The target is an arthropod carbonyl reductase [NADPH] 1, possibly a single domain of it.

Target sequence: MAQRVAVVTGSNKGVGFAIVRALCSKFEGDVFLTARNEERGKAAVEKLKSEGLNPKFHLLDIENTESIKSLAGFLKKEYGGLDVLVNNAAIAYKVNIFIV

Starting nanobody, numbered sequentially along the chain: QVQLQESGGGSVQPGGSLTLSCAASGYTDNIILMGWFRQAPGKENEGVAAIVLLDGTTTYADSVKGRFTISRDNAKDTVYLRMNSLKPEDTAIYYCASLTLDPRHGRLDDYWGQGTQVTVSS

Predicted complex (target, then binder):
Amino acid sequence: MAQRVAVVTGSNKGVGFAIVRALCSKFEGDVFLTARNEERGKAAVEKLKSEGLNPKFHLLDIENTESIKSLAGFLKKEYGGLDVLVNNAAIAYKVNIFIV
Amino acid sequence: QVQLQESGGGSVQPGGSLTLSCAASGYTDNIILMGWFRQAPGKENEGVAAIVLLDGTTTYADSVKGRFTISRDNAKDTVYLRMNSLKPEDTAIYYCASLTLDPRHGRLDDYWGQGTQVTVSS
Repeated sequence: MAQRVAVVTGSNKGVGFAIVRALCSKFEGDVFLTARNEERGKAAVEKLKSEGLNPKFHLLDIENTESIKSLAGFLKKEYGGLDVLVNNAAIAYKVNIFIV
Repeated sequence: QVQLQESGGGSVQPGGSLTLSCAASGYTDNIILMGWFRQAPGKENEGVAAIVLLDGTTTYADSVKGRFTISRDNAKDTVYLRMNSLKPEDTAIYYCASLTLDPRHGRLDDYWGQGTQVTVSS
């Protein structure tokens, strides 16, 4: 089963959360909601599940190199790779979702 | 492909109001988010406001909160930026941009309009 993966940074609330919701409706593959706080991130996932969507969760603190490496290692192992999706939850010039 | 066409720019006095429009055409079903960016002379491009088209969630730059409102007309694939209480510091070229899921390679790509000038001066 080929699994494509999208990762949205800082996505337990705000625009990042809304992007996860939109991608769950349109993207053929797994969509990861991330947050630096595990409890808030899992709560956000549960809210989207209550809407009939199925995002996945991974911890991510974009200011912490070890957190970034942990996510990258997980994606490499489970999906065959991914650089890093940078979601600028403010207003971004560019946003990239890397798909494996 | 997505094409974006801005309109509504112009000159106003401080405290005035303008509404910008951005009409999207092409593969609009795959647009995730639309937003407004601006570039003043001699300055870097900065984000102003954005809206996620699926659920209407919005975000604003701190410098425009309470004065600017982004909204959408789903039936026409058009977003609007209502700018109130305009200041000389708001003078810039305003660009519409979209974040779009490209079905060919499953990647998010950005598309940009050509810009519309907003000038706020006494």

All structures and binding effects described here come from computation, not from measurement.

The first mutant changes the starting nanobody by Ile32Trp in CDR1 and Leu99Ile and His105Glu in CDR3. It is a far poorer predicted binder. Originally, Ile32 rests against the target's helical Ala22 and Leu23, Leu99 meets target Val95, and His105 is peripheral. Tryptophan may be too bulky beside the helix, but the mutant cannot be placed reliably, so the cause is uncertain. The starting design remains the incumbent, the best so far.

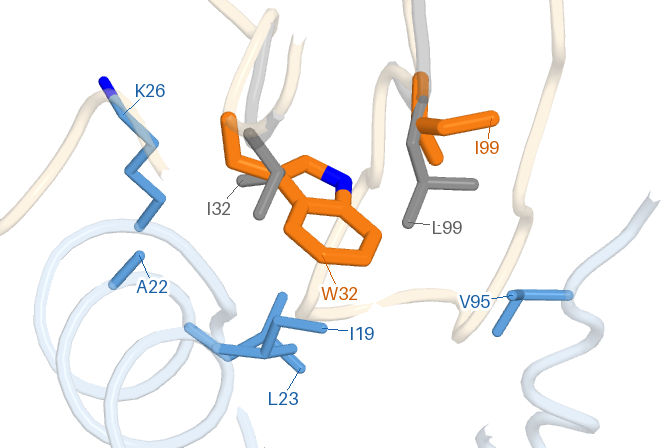
Ile32Trp and Leu99Ile are overlaid on the incumbent's pose near target Ala22, Leu23 and Val95, with old side chains gray, new ones orange and target residues blue. Here and below, any dashes link polar atoms that lie close in one sampled model; some don't hold up in repeat predictions, and the text doesn't count them.

With Leu54Ile in CDR2 and Asp110Phe in CDR3, predicted affinity decreases. The incumbent's Leu54 lies against target Arg21 and Ala22, while Asp110 only grazes target Tyr93 and Lys94. Isoleucine branches nearer the backbone and might fit the helix less well, although no dependable complex emerges to show this.

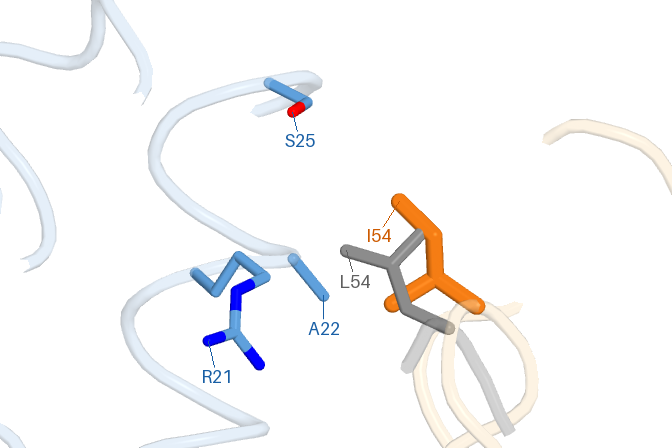
Leu54Ile is shown beside target Arg21, Ala22 and Ser25.

Ala50Lys in CDR2 with Leu101Tyr in CDR3 is strongly disfavored by the calculation. Ala50 sits at the edge of target Ile91, and Leu101 leans on target Lys26 and Phe27. The new contacts are unresolved, but a long, charged lysine could be hard to accommodate beside a hydrophobic residue.

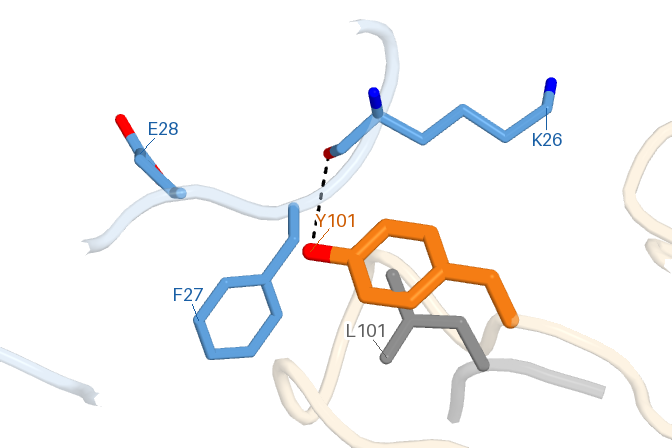
Leu101Tyr is shown with target Lys26, Phe27 and Glu28.

Pairing Ile32Leu with Thr58Leu in CDR2 is predicted to be very harmful, and the binding orientation becomes uncertain. Thr58 only brushes target Val15, whereas Ile32 sits against the helix. Leucine matches isoleucine in size, so shape may matter at position 32, though the accompanying change could equally be responsible.

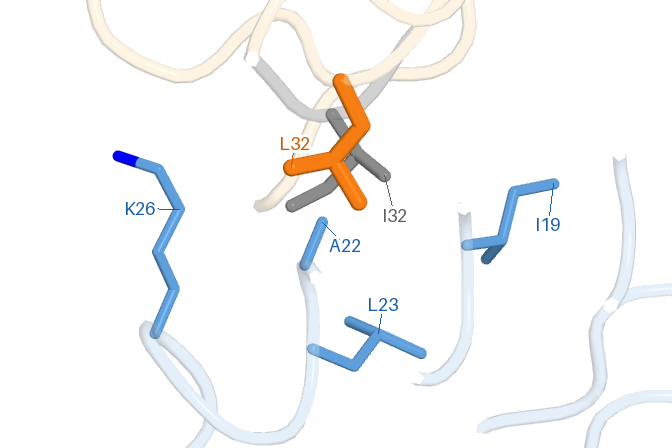
Ile32Leu is shown among target Ile19, Ala22, Leu23 and Lys26.

Val52Phe in CDR2 and Leu101Ile give a far poorer predicted binder. The incumbent's Val52 meets target Ala18, a close fit between small side chains that may leave no room for a ring. Isoleucine could also disturb the contact with target Lys26 and Phe27. Without a trustworthy complex, both ideas remain tentative.

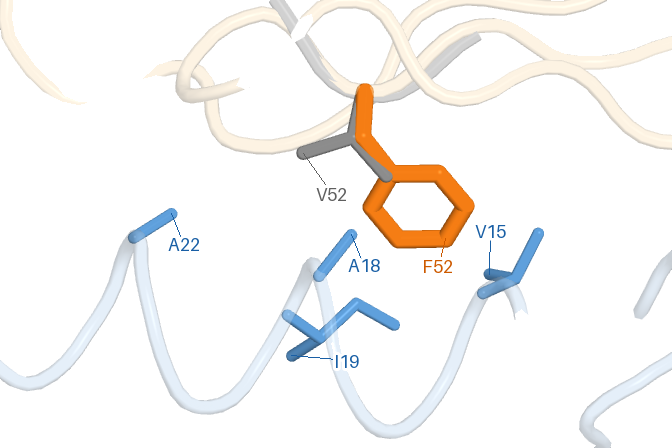
Val52Phe is overlaid on the incumbent's pose near target Val15, Ala18, Ile19 and Ala22.

When Ile31Arg and Leu33Pro in CDR1 join Asp55Thr in CDR2, predicted affinity decreases sharply. Ile31 has no lasting partner, but Leu33 touches target Ile19 and Asp55 forms a salt bridge with target Arg21. The mutant has no well-defined placement; plausibly, proline distorts the loop while neutral threonine forfeits the charge pairing.

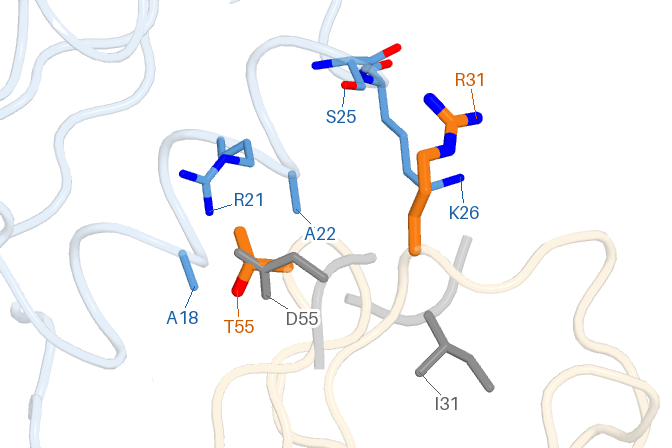
Asp55Thr and Ile31Arg are overlaid on the incumbent's pose near target Ala18, Arg21 and Lys26.

The mutant carrying Asp29Ser in CDR1, Leu54Asp in CDR2 and Gly106Asn in CDR3 is a better predicted binder and becomes the incumbent. Asp54 trades leucine's helix contacts for a salt bridge to target Lys26. Asn106 reaches where glycine hardly could, settling against target Phe27 and Glu28 and hydrogen bonding to the Glu28 backbone. These gains seem to outweigh the loss of position 29's backbone hydrogen bond to target Lys26 and of Leu108's contact with target Ile97.

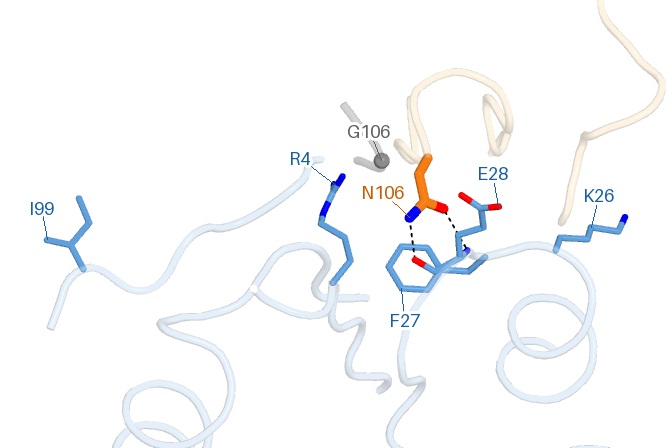
Gly106Asn is shown with target Arg4, Phe27 and Glu28.

Leu99Phe, Leu101Phe and Asp110Trp, all in CDR3, are together predicted to be harmless but no improvement, so they are not kept. Positions 99 and 110 leave target Tyr93: Phe99 meets target Val86 and Val95, and Trp110 meets target Lys94 and Val95. Phe101 retains leucine's partners. The added aromatic surface may be offset by losses elsewhere, including the binder's Asp54 salt bridge.

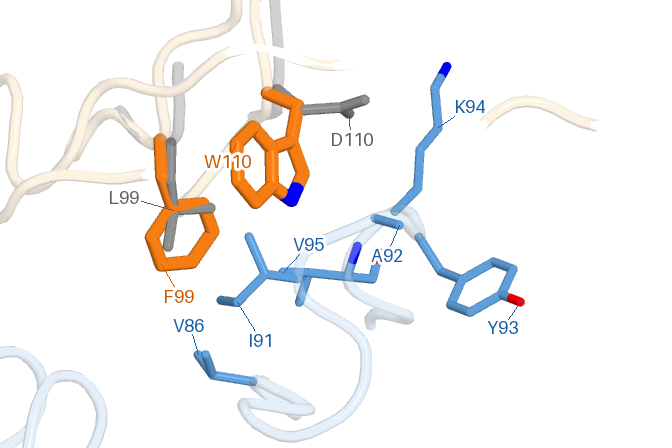
Leu99Phe and Asp110Trp are shown near target Val86, Tyr93, Lys94 and Val95.

Leu33Phe with Leu99Val is disfavored by the calculation. Leu33 spans target Ile19 and Ile91, but phenylalanine keeps only Ile19, and the binder's neighboring Ile32 loses target Ala22. Position 99 switches from target Tyr93 to Val95. A flat ring may fit between the two isoleucines less well than leucine does.

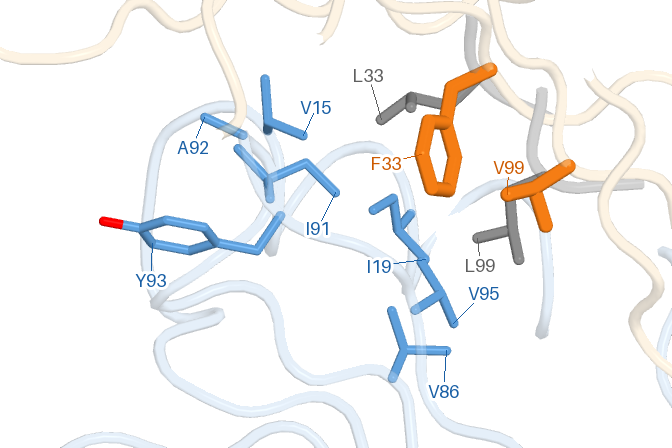
Leu33Phe and Leu99Val are shown with target Ile19, Ile91, Tyr93 and Val95.

Ala50Val and Thr59Val, both in CDR2, are jointly predicted to be harmful. Val59 keeps threonine's contact with target Val15, while position 50 swaps a glancing touch on target Ile91 for one on Val15. The binder shifts, and the extra hydrophobicity apparently buys no firmer contact.

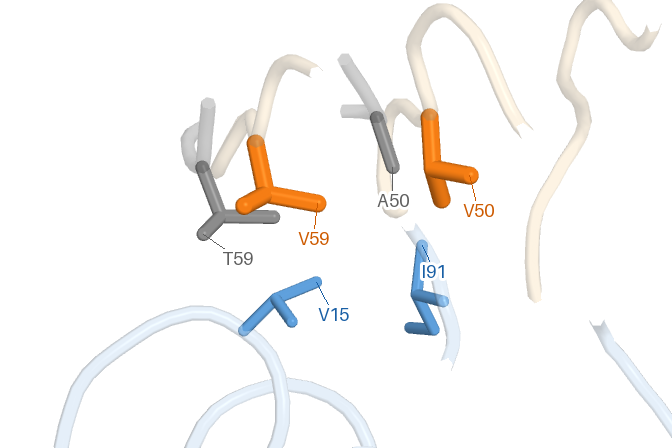
Thr59Val and Ala50Val are shown beside target Val15 and Ile91.

With Asn30Trp in CDR1 and Asp109Tyr in CDR3, predicted affinity increases, and both changes are carried forward. Asn30 has no consistent partner, whereas Trp30 lies against target Lys26, whose long, positively tipped side chain suits an aromatic face. That contact is a plausible explanation, although position 109, unengaged before and after, may contribute indirectly.

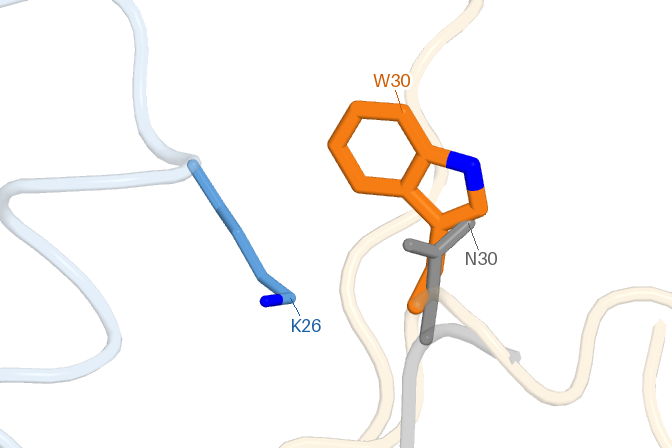
Asn30Trp is shown next to target Lys26.

Met34Ile in CDR1 with Asp102Val in CDR3 is favored by the calculation, giving a new incumbent. Neither position steadily touches the target before or after. The binder repositions, so that Leu33 gains target Ile91, Thr59 loses it, and Ile32 loses target Leu23. These contacts do not clearly explain the improvement; altered loop shape is one possibility.

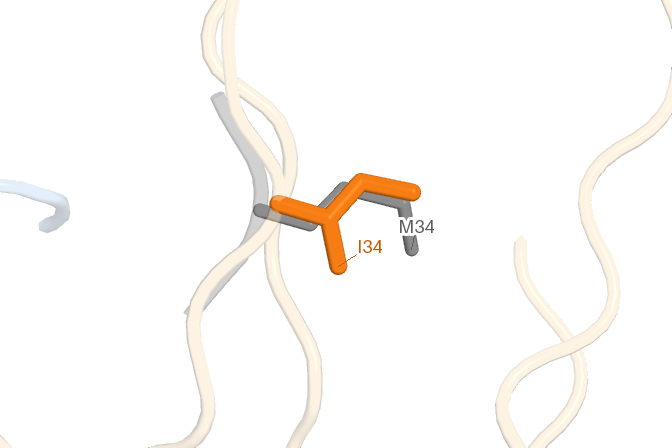
Met34Ile is shown with no target residue near enough to draw.

Arg107Ile and Leu108Ile in CDR3 make a poorer predicted binder. Ile107 removes a positive charge near target Arg4 and touches target Ile97, which looks attractive in isolation. However, position 108 keeps target Leu23 while exchanging Ile97 and Ile99 for Val84 and Val95. The binder moves, and its Ile32 trades target Lys26 for Leu23. This rearrangement may cost more than relieving the repulsion gains.

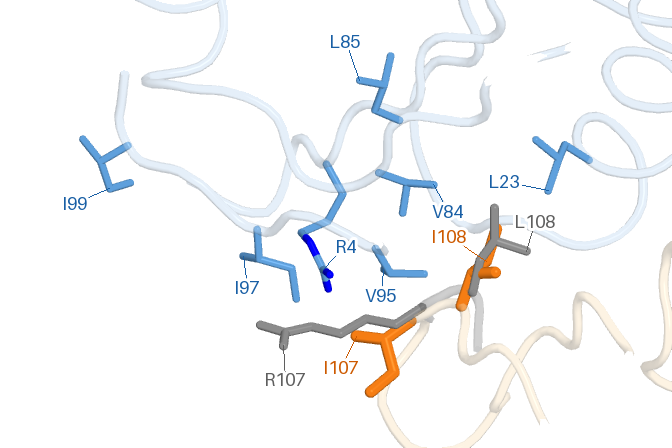
Leu108Ile and Arg107Ile are shown among target Arg4, Leu23, Val84, Val95, Ile97 and Ile99.

Combining Asn106Gly with Asp110Lys is predicted to be harmful. The return to glycine removes the hydrogen bond to target Glu28 and most contact with Phe27. Lys110 reaches target Val95, whereas aspartate only skims Asn87 and Ala89. The result supports a role for the binder's Asn106 without isolating it.

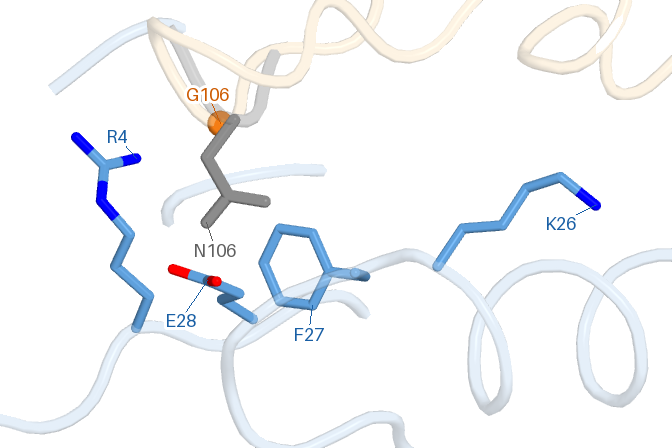
Asn106Gly is shown with target Arg4, Phe27 and Glu28.

With Asp55His, Leu101Phe and Arg107Lys, predicted affinity decreases greatly. His55 still touches target Arg21 but forms no salt bridge, and the binder's Asp54 also loses its bridge to target Lys26. Phe101 keeps the same partners, Lys107 only grazes target Ile99, and CDR1 loses hydrophobic contacts. Losing both charge pairs probably contributes to the drop.

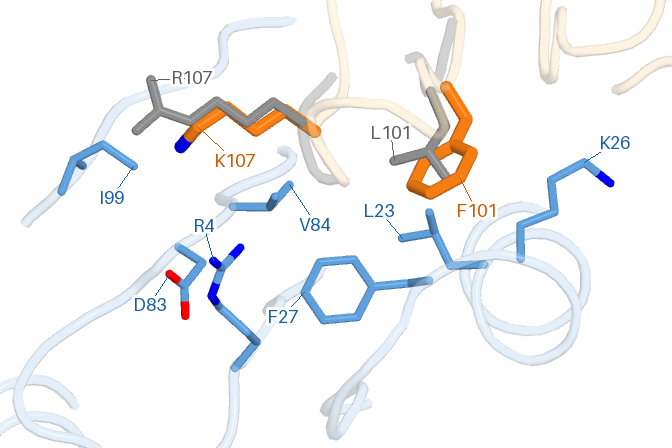
Leu101Phe and Arg107Lys are shown near target Arg4, Lys26, Phe27 and Ile99.

The mutant with Leu33Met, Leu101Tyr and Asn106Trp is a poorer predicted binder. In a shifted complex, Met33 keeps target Ile19 but exchanges Ile91 for Val15, and Tyr101 retains target Lys26 and Phe27. Trp106 lies against target Arg4, giving up Phe27 and the Glu28 hydrogen bond. A larger surface seems not to replace asparagine's specific polar contact.

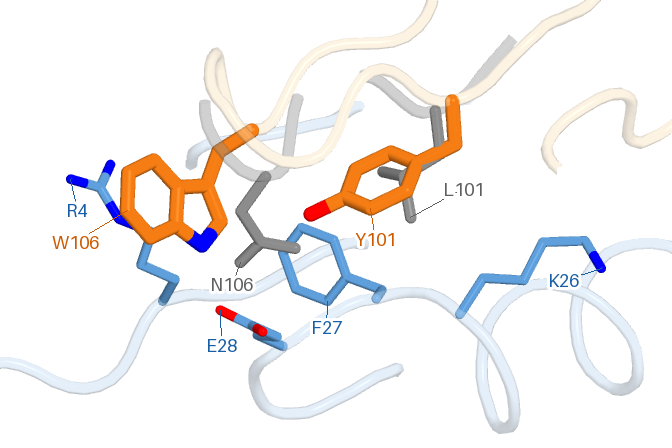
Asn106Trp and Leu101Tyr are shown with target Arg4, Lys26, Phe27 and Glu28.

The best design overall carries Asp29Ser, Asn30Trp, Met34Ile, Leu54Asp, Asp102Val, Gly106Asn and Asp109Tyr. It is a far better predicted binder than the starting nanobody, and its interface is modelled with moderate confidence.

Final sequence: QVQLQESGGGSVQPGGSLTLSCAASGYTSWIILIGWFRQAPGKENEGVAAIVLDDGTTTYADSVKGRFTISRDNAKDTVYLRMNSLKPEDTAIYYCASLTLVPRHNRLYDYWGQGTQVTVSS

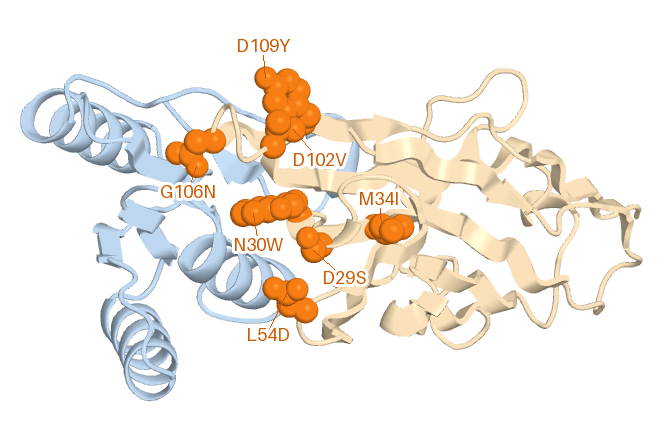
The whole final complex is shown with the target pale blue, the binder pale orange and side chains that differ from the start as orange spheres.

Against this target, the predictions favor a binder that covers the helix from Val15 to Lys26 with modestly sized side chains and matches its positive charges. The binder's Ile32, Leu33, Val52, Thr57 and Thr59 supply that cover, while Leu108 links target Leu23, Ile97 and Ile99. Aspartates at binder positions 54 and 55 pair with target Lys26 and Arg21, respectively. An aromatic at 30 and leucine at 101 also flank that lysine, and asparagine at 106 hydrogen bonds to the target loop beyond the helix. Ile34, Val102 and Tyr109 are worth retaining in the binder, though their roles are unexplained.

The predictions disfavor mutants that remove the charge at binder position 55, replace Asn106, enlarge positions 50 or 52, or reshape 32, 33 or 108, even conservatively. Because every mutant combines changes, each of these single-position preferences remains an inference.